Tuning a minibinder against a cyanobacterial DUF218 domain

The starting design was a 70-residue minibinder that laid two helices and their neighboring loops against a largely helical, hydrophobic face of a DUF218 domain-containing protein from Cyanophyceae. All structures and binding effects here were computed, and none has been tested in the lab.

Target sequence: MVSHVVVTEGLVFREDLAQHYFLSNYFEAVLKQVLKQVSETEKVYISPGNCFDCPESEEDYAAKYLINSRPELKVFVPKTIKDRPYLDTFDNARLLRKWLEQQEQWPLGEVILYCNKPHALRSQLMFKLCGYNVQQVMTSYPELANRTMPLRLVFYHYLPAHLLYELVALVYNVIRFYQSKNSLKN

Starting binder: QEISFEFEDYDLTEDEREFFIDLIQRFLDYMRRNNPDFDDDGDEDFEFTIKFFEEALEWLENGGEYRPKQ

The binder's first helix set Phe19, Phe20, Leu23, Ile24 and Phe27 along the target's stretch from Leu163 to Ile175. On its second helix, Phe48, Phe52 and Phe53 gathered around target Leu125, while Asp45, Phe46 and Thr49 hydrogen-bonded to target Tyr178. Swaps below always refer to the binder.

1. Swapping glutamine 1 to methionine, phenylalanine 27 to tryptophan, phenylalanine 52 to methionine and phenylalanine 53 to leucine made the modelled interaction far weaker. No reliable pose emerged. Phe27 had rested on target Val171, Val174 and Ile175, and Phe52 and Phe53 had shared Leu125. Reshaping three hydrophobic contacts at once may have spoiled the fit.

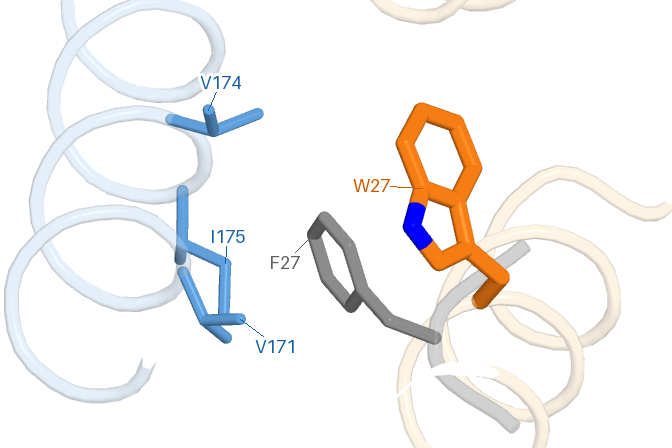
Phenylalanine 27 to tryptophan, overlaid on the earlier pose, with the old side chain gray, the new one orange, and target Val171, Val174 and Ile175 blue. Each close-up shows one of several predicted models, with close polar atoms joined by dashes; some don't hold up in repeat predictions, and the text doesn't count them.

2. A mutant with serine 4 to tyrosine, aspartate 15 to alanine, aspartate 45 to alanine and phenylalanine 48 to tyrosine was expected to be a weaker binder than the start. Its placement was uncertain. Asp45 had touched target Leu129, Phe177 and Tyr178 and formed a salt bridge with Lys181. Alanine cannot make that bridge, a plausible cost, though four swaps shared the result.

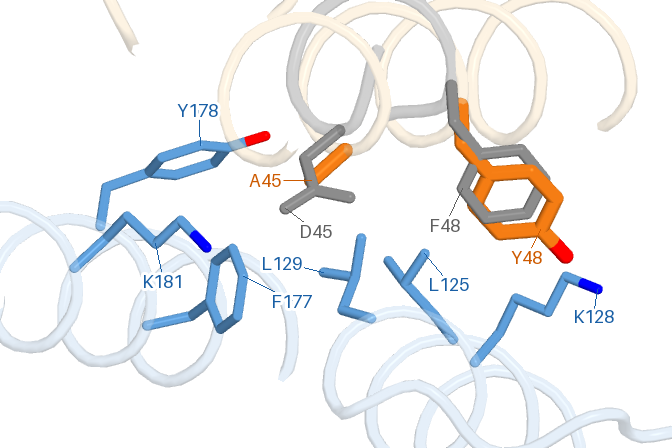
Aspartate 45 to alanine and phenylalanine 48 to tyrosine, with target Leu125, Lys128, Tyr178 and Lys181.

3. With phenylalanine 19 to histidine, phenylalanine 27 to tyrosine, aspartate 41 to asparagine and aspartate 43 to tyrosine, the modelled interaction got much weaker. The mutant found no convincing pose. It put polar groups where Phe19 had met target Leu164 and Phe27 had met valines and isoleucine, and it removed Asp43's salt bridge to Lys181. Any of these could have hurt.

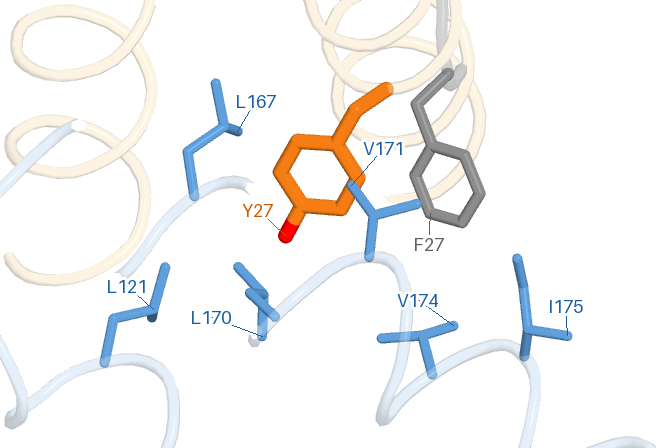
Phenylalanine 27 to tyrosine, near target Val171, Val174 and Ile175.

4. Changing serine 4 to valine, phenylalanine 7 to tyrosine, aspartate 9 to leucine and phenylalanine 52 to histidine gave a mutant expected to bind far more weakly. Its position could not be settled. The first three residues had only grazed the target, whereas Phe52 had lain against Leu121 and Leu125. A smaller, more polar histidine may have suited those leucines poorly.

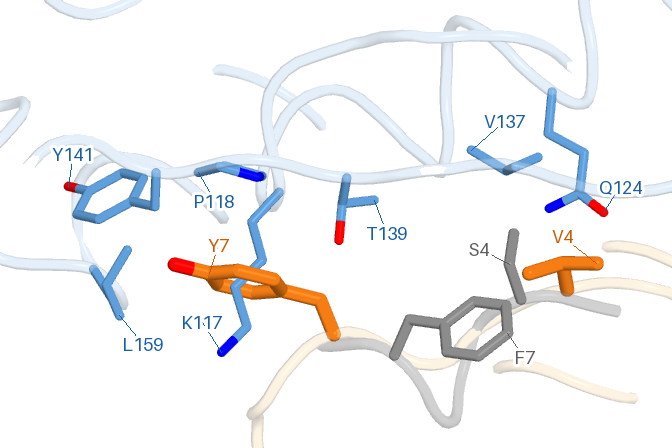
Phenylalanine 7 to tyrosine and serine 4 to valine, overlaid on the earlier pose, with target Lys117, Pro118 and Gln124.

5. After glutamine 1 to threonine and aspartate 9 to glutamate, the modelled interaction got weaker. There was no dependable pose. Gln1 had made no lasting contact and Asp9 had only brushed target Lys117 and Leu159, so the contacts did not explain the loss.

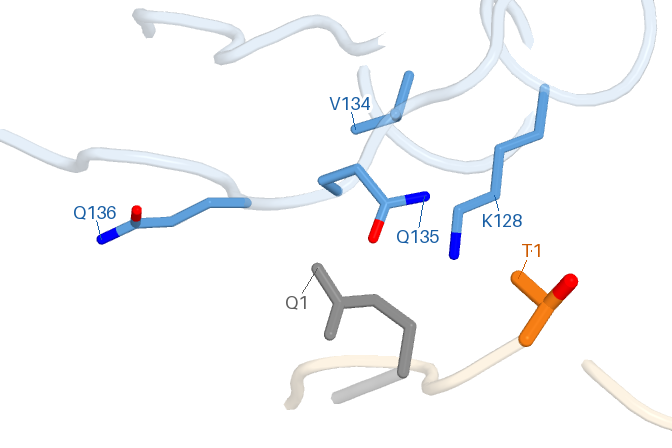
Glutamine 1 to threonine, overlaid on the earlier pose, with target Lys128, Val134, Gln135 and Gln136.

6. A mutant with phenylalanine 48 to tyrosine and tyrosine 66 to proline was expected to be a stronger binder. It replaced the start as the best design so far. Tyr48 kept the old ring's contacts with target Leu125 and Lys128, and Phe52 gained one with Gln124. A hydroxyl may be comfortable beside a lysine, but proline could also have helped by stiffening its loop, although position 66 had no stable contact before or after. Tyr48 had appeared in mutant 2 as well, so a losing combination need not condemn each of its swaps.

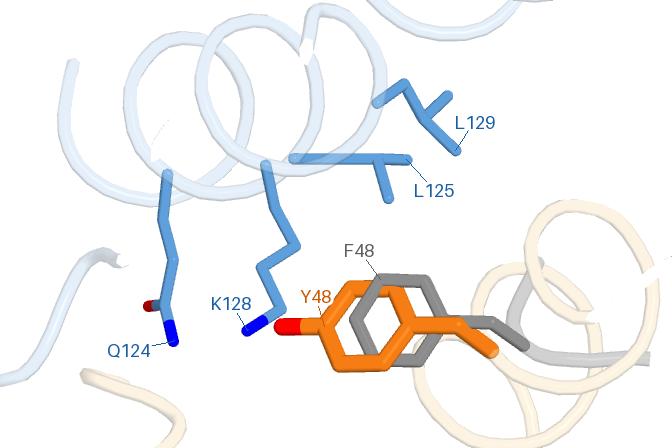
Phenylalanine 48 to tyrosine, with target Gln124, Leu125, Lys128 and Leu129.

7. Swapping phenylalanine 5 to tryptophan, glutamate 6 to tryptophan and phenylalanine 52 to tryptophan left the modelled interaction far weaker than in mutant 6. No trustworthy pose remained. Phe5 and Phe52 had both leaned on target Leu121, so two larger rings may have crowded that spot. Glu6 had been only marginally involved.

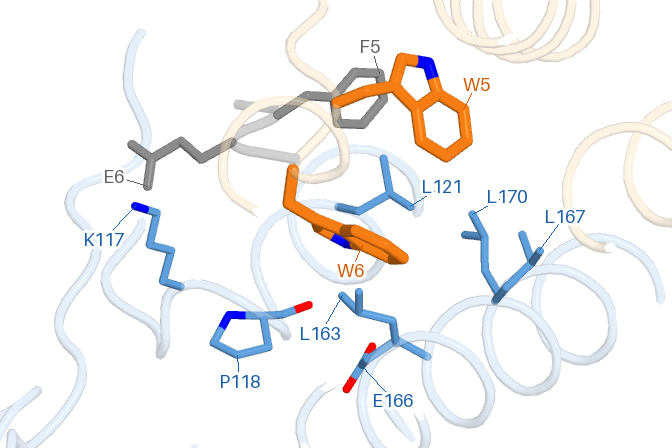
Glutamate 6 to tryptophan and phenylalanine 5 to tryptophan, with target Lys117, Pro118 and Leu121.

8. With leucine 23 to phenylalanine and phenylalanine 52 to tyrosine, the modelled interaction got stronger. Both swaps were carried forward. Leu23 had reached only target Leu167, while Phe23 also covered Val168 and Val171. Tyr52 kept the contacts with Leu121, Gln124 and Leu125 and added a hydrogen bond to the backbone of Leu121. Wider hydrophobic coverage and a hydroxyl with a partner were both plausible contributors.

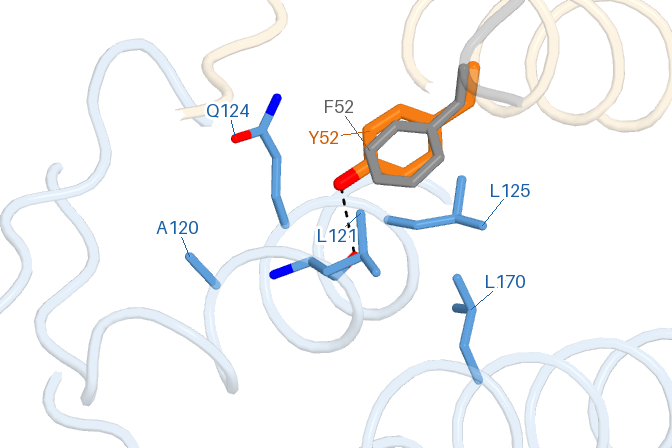
Phenylalanine 52 to tyrosine, with target Leu121, Gln124 and Leu125.

9. Changing phenylalanine 23 to glutamate and isoleucine 24 to asparagine produced a mutant expected to be a much weaker binder than mutant 8. It could not be placed with confidence. Both old side chains had sat on target Leu167, with Phe23 extending to Val168 and Val171. Those side chains offer a charge or an amide nothing to bond with, which probably made burying the new residues costly.

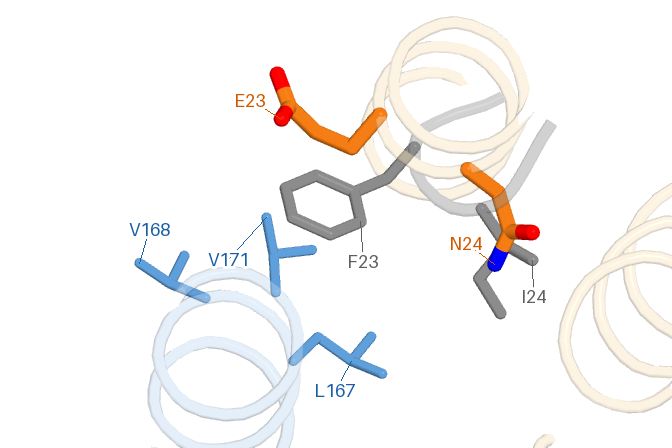
Phenylalanine 23 to glutamate and isoleucine 24 to asparagine, with target Leu167, Val168 and Val171.

10. The mutant carrying phenylalanine 20 to leucine, phenylalanine 38 to leucine and alanine 56 to isoleucine was expected to be a stronger binder. It became the best design so far. Leu20 retained target Leu163, Leu164 and Leu167, and Leu38 retained Tyr178, so neither contact required a ring. Ile56 reached Leu121 and Leu167, where alanine had made no consistent contact, and may have filled a gap. Elsewhere, binder Thr49 gained Val174 and Phe53 gained Val171, while Asp40 lost a salt bridge to Lys185.

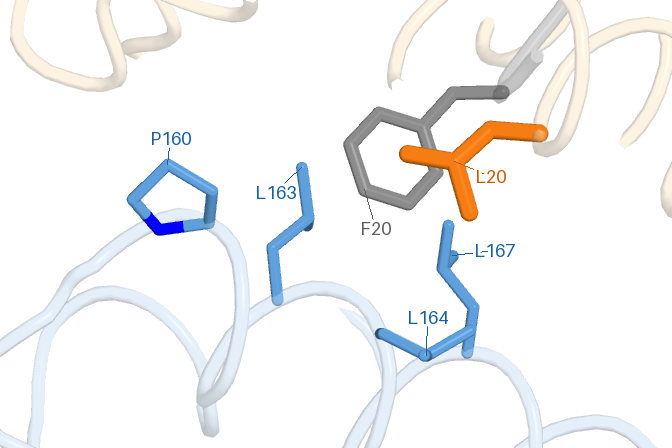
Phenylalanine 20 to leucine, with target Pro160, Leu163, Leu164 and Leu167.

11. Following aspartate 15 to alanine, glutamate 16 to aspartate and methionine 31 to leucine, the modelled interaction got weaker than in mutant 10. Glu16 had hydrogen-bonded to target Tyr158 and lain against Pro160. Aspartate, one carbon shorter, did neither, suggesting that reach mattered as well as charge. Position 31 also lost a faint contact with Val174, and position 15 stayed out of the interface.

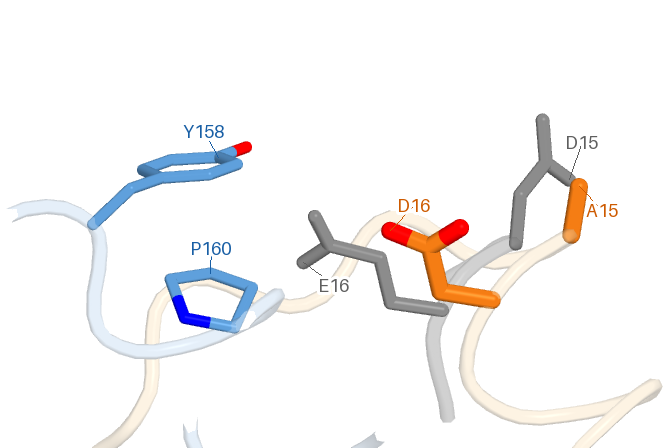
Glutamate 16 to aspartate and aspartate 15 to alanine, with target Tyr158 and Pro160.

12. Together, phenylalanine 5 to isoleucine, phenylalanine 7 to leucine, asparagine 35 to arginine and glutamate 55 to alanine made the modelled interaction stronger. All four were kept. Ile5 preserved the contact with target Leu121, whereas Leu7 gave it up and merely skimmed Leu163. Positions 35 and 55 had no regular partner before or after, so the contacts offered no clear reason for the gain.

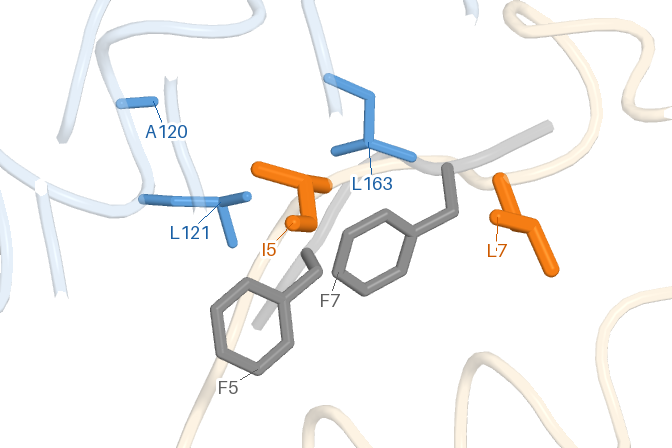
Phenylalanine 5 to isoleucine and phenylalanine 7 to leucine, with target Ala120, Leu121 and Leu163.

13. With leucine 12 to tyrosine and isoleucine 56 to threonine, the mutant was expected to be a weaker binder than mutant 12. Tyr12 held on to target Pro160 but lost Leu163, and the smaller, more polar Thr56 kept Leu121 but lost Leu167. Binder Leu20 also slipped off Leu167, and Phe53 off Val171. Thinner hydrophobic packing was the likely cause.

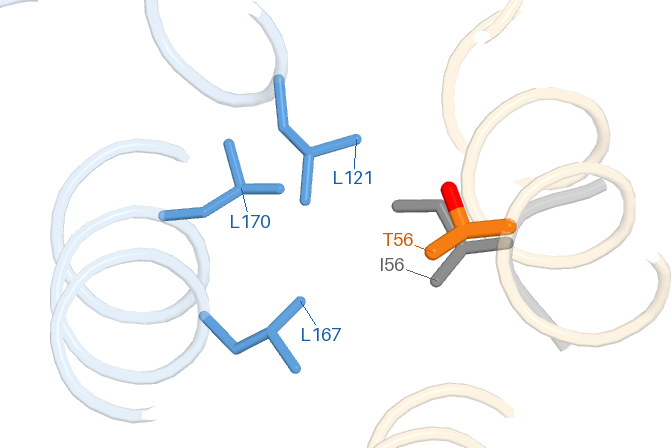
Isoleucine 56 to threonine, with target Leu121, Leu167 and Leu170.

14. Swapping aspartate 39 to alanine and proline 68 to isoleucine left the modelled interaction about the same. Neither swap was kept. Asp39 had scarcely reached target Lys185, and neither new residue made a lasting contact. Binder Asp40 regained its salt bridge to Lys185 while Ile56 lost Leu167, shifts that may have offset each other.

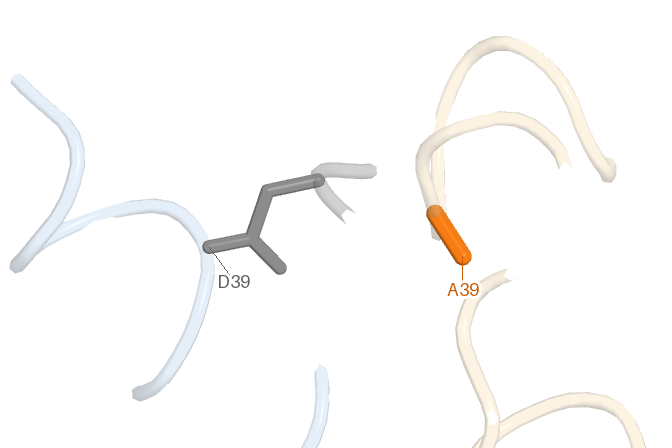
Aspartate 39 to alanine, with the old binder overlaid on the new pose and no target residue near enough to show.

15. A mutant with isoleucine 24 to valine and arginine 67 to isoleucine was expected to bind about as well as the best design so far. It was not carried forward. The shorter Val24 nearly lost target Leu167, and position 67 traded a hydrogen bond with Tyr158 for packing against Leu121 and Gln124. Binder Pro66 gained Leu121 as Ile56 lost it, so the gains and losses apparently balanced.

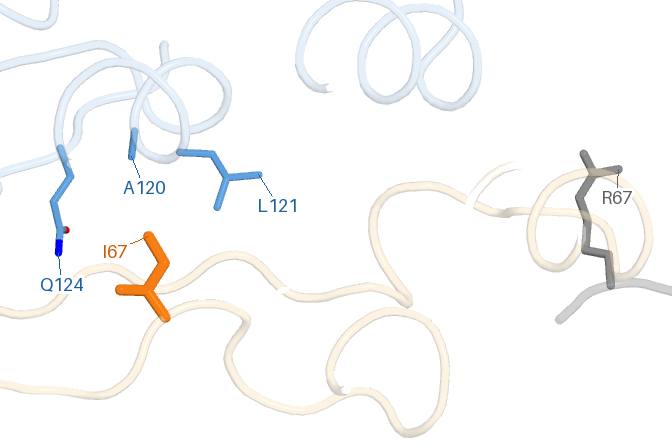
Arginine 67 to isoleucine, with the old binder overlaid on the new pose, beside target Ala120, Leu121 and Gln124.

The best design overall was mutant 12, which accumulated the swaps of mutants 6, 8, 10 and 12. It had a confidently modelled interface and was expected to be a far stronger binder than the start.

Final binder: QEISIELEDYDLTEDEREFLIDFIQRFLDYMRRNRPDLDDDGDEDFEYTIKYFEAILEWLENGGEPRPKQ

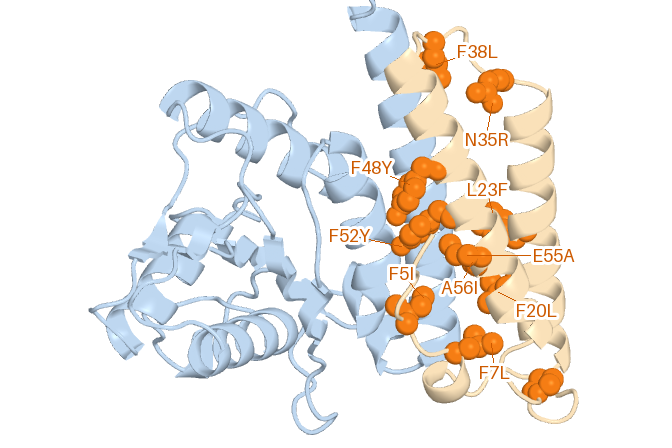
The whole final complex, with the target pale blue, the binder pale orange and the side chains that differ from the start as orange spheres.

Because swaps always came in groups, preferences at single positions remain inferences. The predictions favored continuous hydrophobic cover of the target's strip from Leu163 to Ile175, with aliphatic side chains at binder positions 12, 20, 24 and 56 and phenylalanine at 19, 23, 27 and 53. Around target Leu121, Leu125 and Lys128, they favored isoleucine at 5 and tyrosine at 48 and 52, the latter bonding to the target backbone. Polar anchors completed the interface: binder Glu16 reaching Tyr158, Asp45 pairing with Lys181, and Thr49 bonding to Tyr178.

The predictions argued against charged or polar side chains facing the hydrophobic strip, several tryptophans crowded near target Leu121, and shortening or removing the acids at binder positions 16 and 45.